Side-chain swaps in a minibinder against an ATP synthase epsilon chain

The target was the epsilon chain of ATP synthase from an unclassified Candidatus Peregrinibacteria organism, or possibly one domain of it.

Target sequence: MSTLKLIIRTPEAQIIDTHAESLYLSTDLGDMMILPHHASISTSMLYSPVLICNGHLTEQYIVKNGLLFFSNTKNEAVILCYSAIKKDEVDITSVKKYLELIEQKLAEKKGSDLSEYQYKFLENEKMVLVKQIEAEGKK

The site comprised strands bearing Arg9, Leu67, Phe69, Leu80 and Tyr82, a loop bearing Pro11, and a helical patch around Tyr117 and Phe121. An 85-residue minibinder met the strands largely through its second helix, and the helical patch through a loop.

Starting binder sequence: MDFLDEDLDYEEVKKFARRKGSPLAMNVWFAAEVLELKDSEGLSEASEEQKEQFREWLRKGVEKVERGENFPDPSFLSLAANLIQ

Computed backbone of the complex, before any changes:
Amino acid sequence: MSTLKLIIRTPEAQIIDTHAESLYLSTDLGDMMILPHHASISTSMLYSPVLICNGHLTEQYIVKNGLLFFSNTKNEAVILCYSAIKKDEVDITSVKKYLELIEQKLAEKKGSDLSEYQYKFLENEKMVLVKQIEAEGKK
Amino acid sequence: MDFLDEDLDYEEVKKFARRKGSPLAMNVWFAAEVLELKDSEGLSEASEEQKEQFREWLRKGVEKVERGENFPDPSFLSLAANLIQ
Repeated sequence: MSTLKLIIRTPEAQIIDTHAESLYLSTDLGDMMILPHHASISTSMLYSPVLICNGHLTEQYIVKNGLLFFSNTKNEAVILCYSAIKKDEVDITSVKKYLELIEQKLAEKKGSDLSEYQYKFLENEKMVLVKQIEAEGKK
Repeated sequence: MDFLDEDLDYEEVKKFARRKGSPLAMNVWFAAEVLELKDSEGLSEASEEQKEQFREWLRKGVEKVERGENFPDPSFLSLAANLIQ
């Protein structure tokens, strides 16, 4: 059974170093499946459920603010991201509370001490969290 | 901060970024990891000029973290994505 190597890294830790028969991802280029020896590709992923499939077993991580690099020569996928959490470990209540804090901070924009960069960062965080809540709340 | 010389030491940059731990420091870590990957993998069709521009962005990022700036550049993923093309 052919497999590809998968590495997921965040600034805090290496989250995954495993092998997979297939990967399903939601990249900024679109949804895709990566099989062993896939053509080399690099793309970004603002928010992606990453499904790691081996036979009947599927493990799912939620990846946020990530980049995907697949190397045909190495038969290897590397995901660099700010956050990768197993789907089972996602606390949707905490995600909703964080979104509320961000919305509160953004609502203070007039007269606030937020720089243009700080404002844009909070807007990006809001967009990612809204997308996550919509995806997780459908079940 | 002598690892900012012409021959960037990506491992030291990543250690520095982890010690600081701010959101901007995480941008710096990410940039170092991308550059290390591109230099070692040979996957990139990016020109050496593009890579050097990104290295200069990295050097400036380290300086900003050292000065105590914390807030990340929200367009960083776009910059990194352009490098990996």

All structures and binding outcomes here were predictions, with no affinity measurements behind them. Each variant was made from, and compared with, the best design so far, called the working design. Swapped residues were always the binder's, and their contact partners the target's.

(1) The first variant changed glutamate 33 to aspartate. In helix 2, Glu33 had formed a salt bridge with target Arg9 and rested against Leu80. The predicted effect on binding was unfavorable, and the swap was dropped. No reliable pose emerged, so the cause remained uncertain, although a shorter acid might reach Arg9 less comfortably.

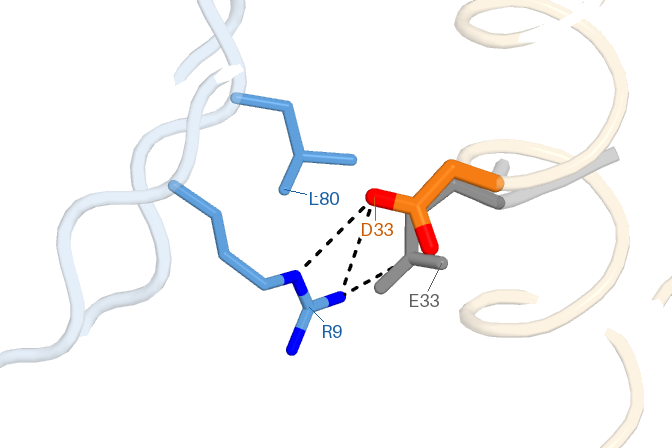
Glutamate 33 to aspartate beside target Arg9 and Leu80, with the old side chain gray, the new one orange and target residues blue. Here and below, any dashes link polar atoms that lie close in one sampled model; the text follows the consensus of the predictions, so the two can differ.

(2) Phenylalanine 30 to methionine replaced a helix 2 ring lying against target Leu67, Leu80, Cys81 and Tyr82. The swap was expected to make binding much tighter, and it entered the working design. Met30 kept the same partners, while binder Arg18, Pro23 and Ala81 gained packing against target Pro11, Phe121 and Thr43, respectively. The flexible side chain probably fitted this hydrophobic patch better, letting neighboring parts settle.

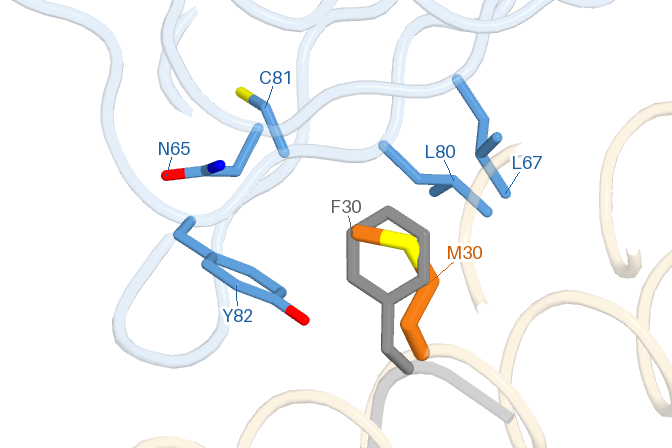
Phenylalanine 30 to methionine among target Leu67, Leu80, Cys81 and Tyr82.

(3) Three loop swaps came together: glycine 42 to leucine, serine 44 to glutamate and isoleucine 84 to glycine. Only Ile84 had made steady contact, with target Phe69. The modelled binder held the target more firmly, and all three were carried forward. Leu42 now lay against Phe69, while Glu44 and Gly84 had no steady partner. Leucine may have covered the ring more effectively, but no swap could be credited individually.

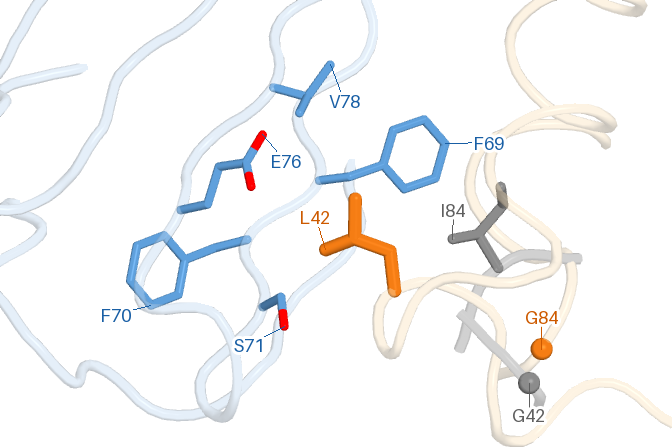
Glycine 42 to leucine and isoleucine 84 to glycine near target Phe69 and Val78, with the old binder overlaid on the new pose.

(4) Glutamate 41 to asparagine altered a loop residue that by now only grazed target Ser71 and Thr73. The complex was predicted to form about as readily, and the working design stood. Asn41 found no lasting partner, although binder Leu43 gained contact with target Phe69. The charge at position 41 apparently mattered little.

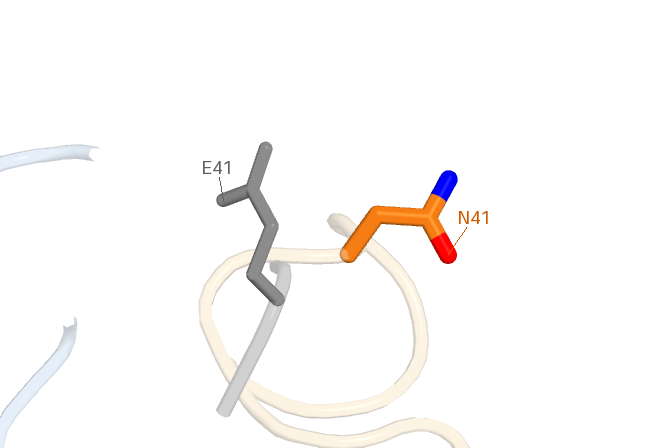
Glutamate 41 to asparagine, with the old binder overlaid on the new pose and no target residue near enough to draw.

(5) Leucine 37 to alanine was paired with glutamate 41 to leucine. Leu37, in helix 2, had touched target Phe69, whereas Glu41 was peripheral. The computed effect on binding was essentially null, and neither swap was kept. Neither new residue engaged the target, but binder Pro23 and Asn27 gained contacts with target Tyr82, perhaps offsetting the loss.

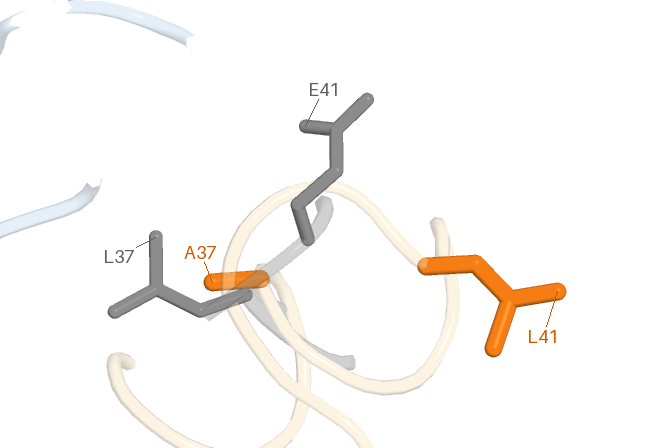
Leucine 37 to alanine and glutamate 41 to leucine, with the old binder overlaid on the new pose and no target residue within drawing range.

(6) This variant combined valine 34 to alanine, aspartate 73 to asparagine and proline 74 to tryptophan. Val34, in helix 2, had touched target Phe69; in the loop, Asp73 had brushed Tyr117, and Pro74 had rested on Tyr117 and Lys120. The swaps were expected to weaken binding greatly and were discarded. Ala34 still reached Phe69, but Asn73 and Trp74 only skimmed Tyr117, and binder Leu77 and Ala80 lost target Leu67. Exchanging a rigid proline for a bulky ring may have disturbed the loop and following helix, though this swap was not isolated.

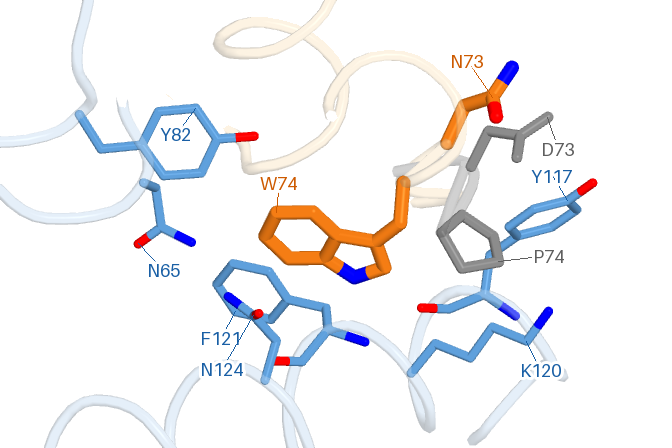
Proline 74 to tryptophan and aspartate 73 to asparagine near target Tyr117, Lys120 and Phe121.

(7) Glutamate 41 to tyrosine returned to the loop position bordering target Ser71 and Thr73. In the prediction, the binder held the target about as firmly, so the working design was retained. Tyr41 made no steady contact, suggesting that the position offered a ring nothing to lie against.

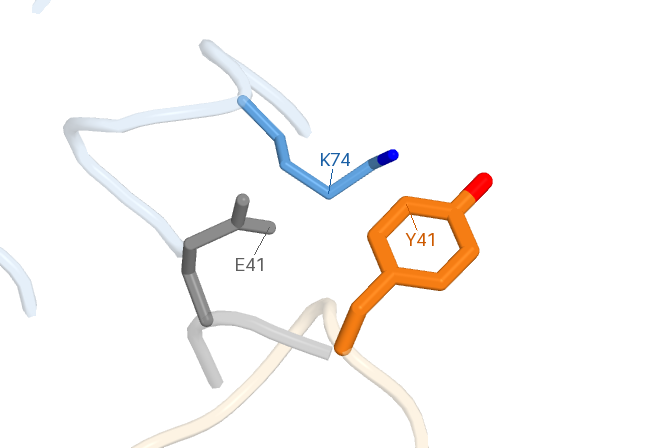
Glutamate 41 to tyrosine near target Lys74, with the old binder overlaid on the new pose.

(8) Tryptophan 29 to glycine removed a helix 2 side chain spanning target Arg9, Thr10, Pro11 and Leu80. The complex was predicted to form far less readily, and Trp29 stayed. Gly29 retained none of those contacts. The likely cost was the loss of a broad packing surface, perhaps compounded by glycine's tendency to destabilize helices.

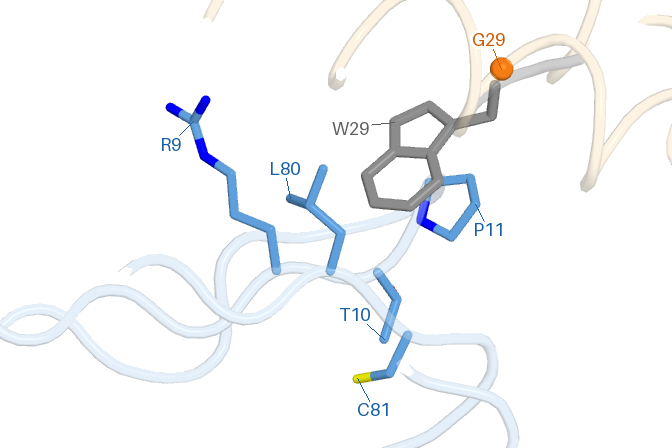
Tryptophan 29 to glycine beside target Arg9, Thr10, Pro11 and Leu80.

(9) Glutamate 33 to proline accompanied phenylalanine 71 to leucine and alanine 81 to valine. Glu33 had paired with target Arg9, the loop residue Phe71 had touched Tyr117, Gln118 and Phe121, and Ala81 in helix 4 had met Thr43 and Ser44. The predicted effect on binding was strongly unfavorable, and the variant was set aside. No dependable pose was available to interpret. Proline would remove the charge and could distort helix 2, but the other swaps may also have contributed.

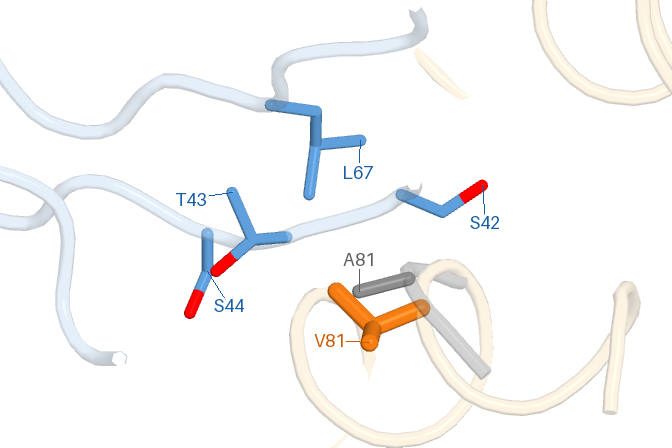
Alanine 81 to valine near target Ser42, Thr43, Ser44 and Leu67.

(10) Arginine 18 to phenylalanine was made with proline 23 to alanine. Arg18, in helix 1, had leaned on target Pro11 and hydrogen-bonded to its backbone, while Pro23 in helix 2 had touched Phe121. Much weaker binding was expected, and neither swap was adopted. Phe18 lay against Pro11 and Glu12, and Ala23 still met Phe121. The ring could not replace the hydrogen bond, a plausible cause, though losing proline's rigidity could also have mattered.

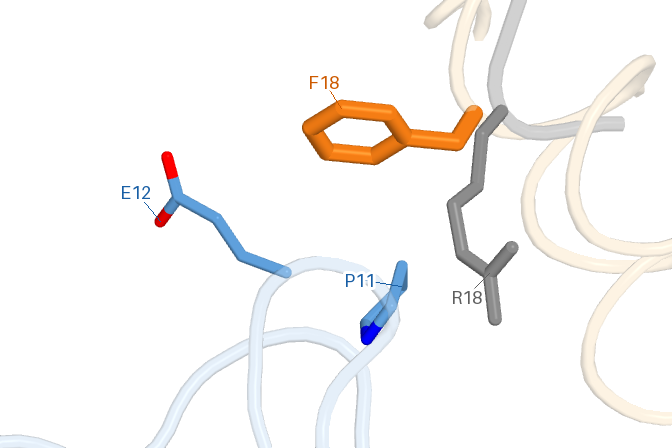
Arginine 18 to phenylalanine beside target Pro11 and Glu12.

(11) The next variant joined leucine 42 to isoleucine, phenylalanine 71 to glutamate and leucine 77 to threonine. Leu42 had touched target Phe69, Phe71 the helical patch, and Leu77, in helix 4, Asn65 and Leu67. The modelled binder held the target far less firmly and was not pursued. Ile42 kept Phe69, but Glu71 retained only Gln118, Thr77 scarcely reached Leu67, and binder Arg18 lost its hydrogen bond. Making two hydrophobic contact residues polar probably accounted for much of the decline.

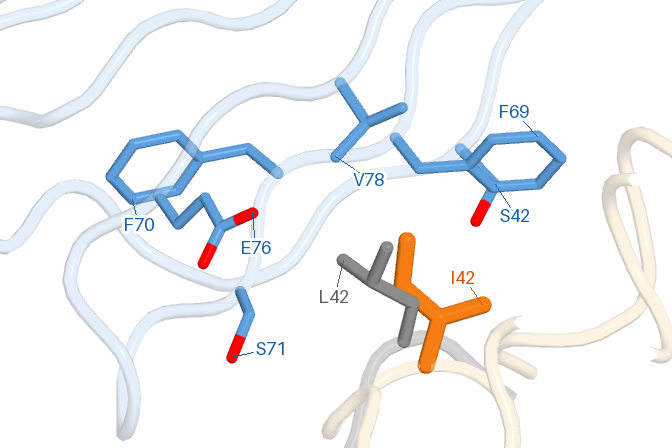
Leucine 42 to isoleucine near target Phe69, Ser71 and Val78.

(12) Glutamate 33 to aspartate was tried again in the current working design, where Glu33 still engaged target Arg9 and Leu80. The complex was predicted to form far less readily, and glutamate remained. Asp33 preserved both the salt bridge and the packing, but binder Arg18 lost its hydrogen bond and Leu37 left target Phe69. Reaching Arg9 with a shorter side chain may have strained the fit elsewhere.

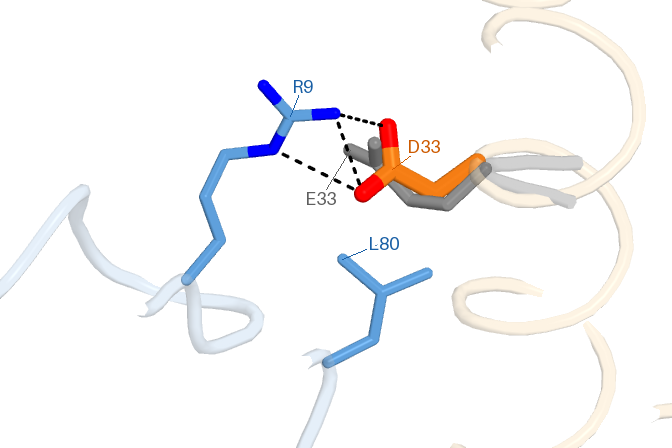
Glutamate 33 to aspartate beside target Arg9 and Leu80.

(13) Leucine 77 to alanine trimmed the helix 4 residue resting on target Asn65 and Leu67. The computed effect on binding was strongly unfavorable, so the swap was dropped. Ala77 only brushed Ser44 and Leu67, the pose shifted, and binder Phe71 and Pro74 lost target Phe121 and Lys120, respectively. Bulk here appeared to help seat the neighboring loop.

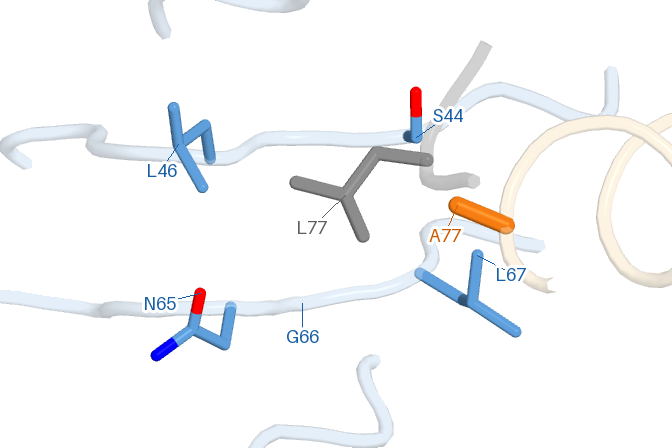
Leucine 77 to alanine near target Ser44, Asn65 and Leu67.

(14) Methionine 30 to tyrosine was combined with leucine 77 to isoleucine. Met30 had contacted target Leu67, Leu80, Cys81 and Tyr82, and Leu77 had contacted Asn65 and Leu67. The pair was expected to make binding much weaker and was discarded. Tyr30 kept only Leu67 and Leu80, while Ile77 merely grazed Ser44 and Tyr82. A stiff ring at 30 and branching near the backbone at 77 may both have fitted poorly.

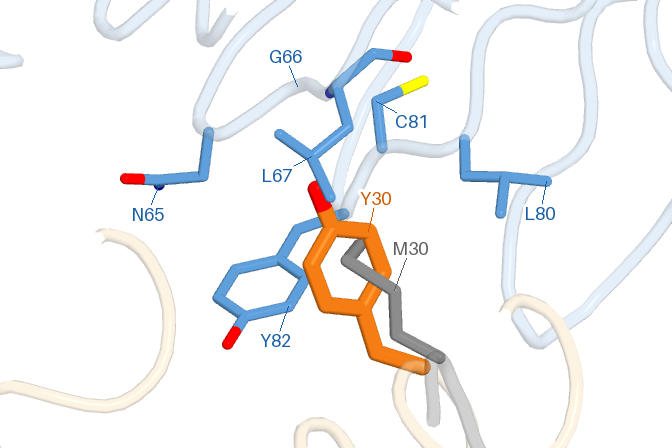
Methionine 30 to tyrosine among target Leu67, Leu80, Cys81 and Tyr82.

(15) Proline 23 to glutamate, phenylalanine 71 to serine and leucine 77 to phenylalanine were introduced together. Pro23 had touched target Phe121, Phe71 the helical patch, and Leu77 Asn65 and Leu67. The binder was predicted to hold the target about as firmly, leaving the working design unchanged. Glu23 kept Phe121 and Ser71 hardly reached Gln118, but Phe77 spread across Ser44, Asn65, Gly66, Leu67 and Tyr82. A gain at 77 may have balanced a loss at 71.

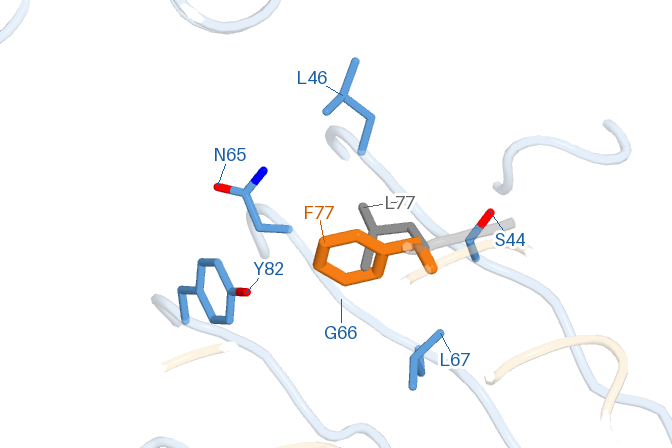
Leucine 77 to phenylalanine near target Ser44, Asn65, Gly66, Leu67 and Tyr82.

(16) Glutamate 33 to tyrosine replaced the acid that paired with target Arg9 and touched Leu80. The modelled complex formed far less readily, and the swap was not kept. Tyr33 touched both residues and hydrogen-bonded to Arg9, but the salt bridge disappeared, as did binder Arg18's hydrogen bond and Leu37's contact with target Phe69. Together with the aspartate results, this suggested that both charge and length mattered.

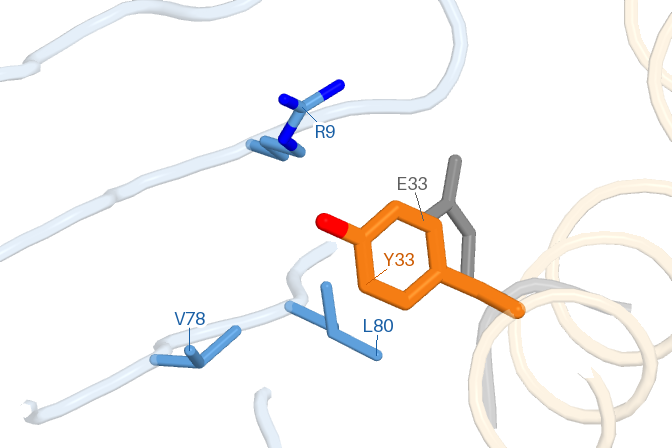
Glutamate 33 to tyrosine beside target Arg9, Val78 and Leu80.

(17) Methionine 30 to phenylalanine restored the original residue where Met30 lay against target Leu67, Leu80, Cys81 and Tyr82. The predicted effect on binding was strongly unfavorable, and methionine was retained. Phe30 had the same partners, so the contacts alone did not explain the difference. As in variant 2, methionine presumably conformed better to the surface.

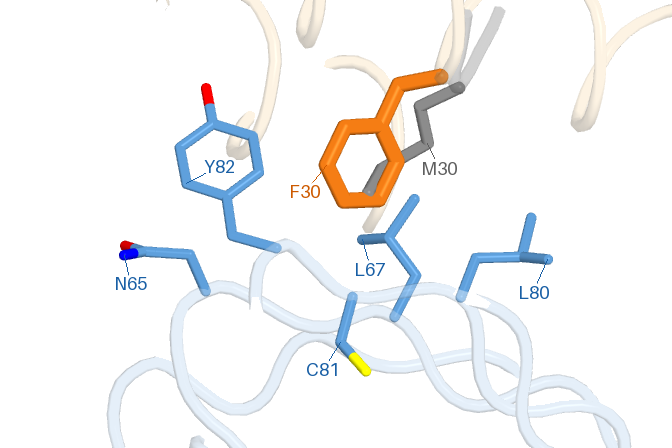
Methionine 30 to phenylalanine among target Leu67, Leu80, Cys81 and Tyr82.

(18) Glutamate 41 to glycine was paired with leucine 77 to phenylalanine. Glu41 had grazed target Ser71 and Thr73, and Leu77 had rested on Asn65 and Leu67. The swaps were expected to make binding tighter, and both entered the working design. Gly41 only brushed Lys74, whereas Phe77 covered Asn65, Gly66, Leu67 and Tyr82. Binder Pro23 and Asn27 also gained contacts with target Tyr82, and Leu37 moved from Phe69 to Leu80. Given the earlier neutral results at 41, the ring was the likelier source of improvement, although neither swap was tested alone.

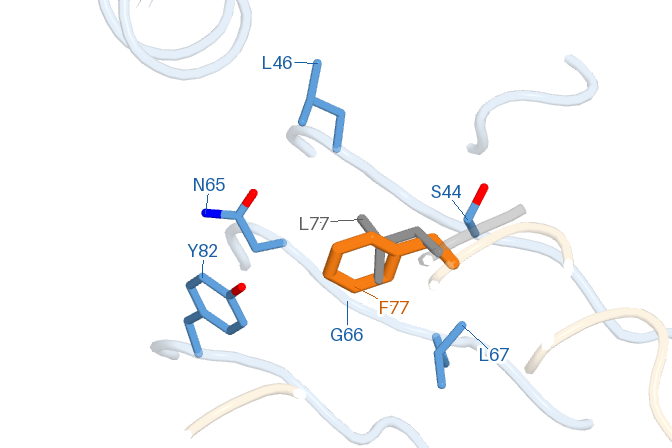
Leucine 77 to phenylalanine beside target Asn65, Gly66, Leu67 and Tyr82.

Variant 18 was the best design overall, with a confidently modelled interface and predicted binding far better than at the start. It carried Met30, Gly41, Leu42, Glu44, Phe77 and Gly84. In its final model, Leu42 lay against target Val78, and Glu44 hydrogen-bonded to target Ser40.

Final binder sequence: MDFLDEDLDYEEVKKFARRKGSPLAMNVWMAAEVLELKDSGLLEEASEEQKEQFREWLRKGVEKVERGENFPDPSFFSLAANLGQ

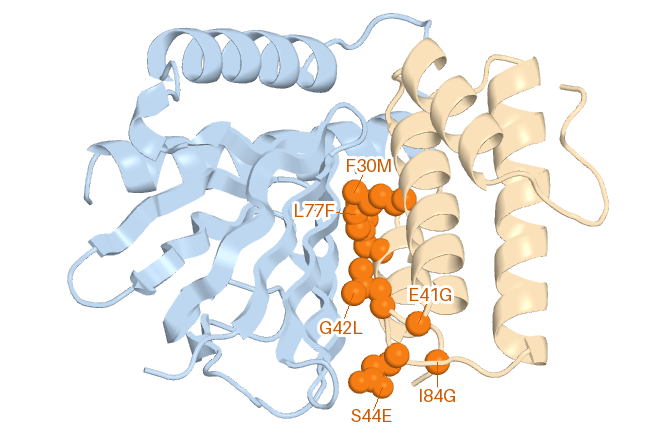
The final complex, with the target pale blue, the binder pale orange and side chains differing from the start as orange spheres.

The predictions favored a binder that covered the target's hydrophobic strands with well-fitted side chains. Helix 2 did best with broad Trp29 over target Arg9 to Pro11, flexible Met30 against Leu80, Cys81 and Tyr82, and Glu33 with the charge and reach to pair with Arg9. Binder position 77 called for a large hydrophobic residue over target Asn65 to Leu67, with phenylalanine appearing best. Less certainly, because they were changed only in combinations, the predictions supported Arg18 at the backbone of target Pro11, Phe71 and Pro74 on the helical patch, and Leu42 near Phe69 and Val78. Position 41 tolerated varied side chains. The choices to avoid were glycine at 29, aromatic rings at 30, a shorter or uncharged residue at 33, and alanine or, probably, threonine and isoleucine at 77.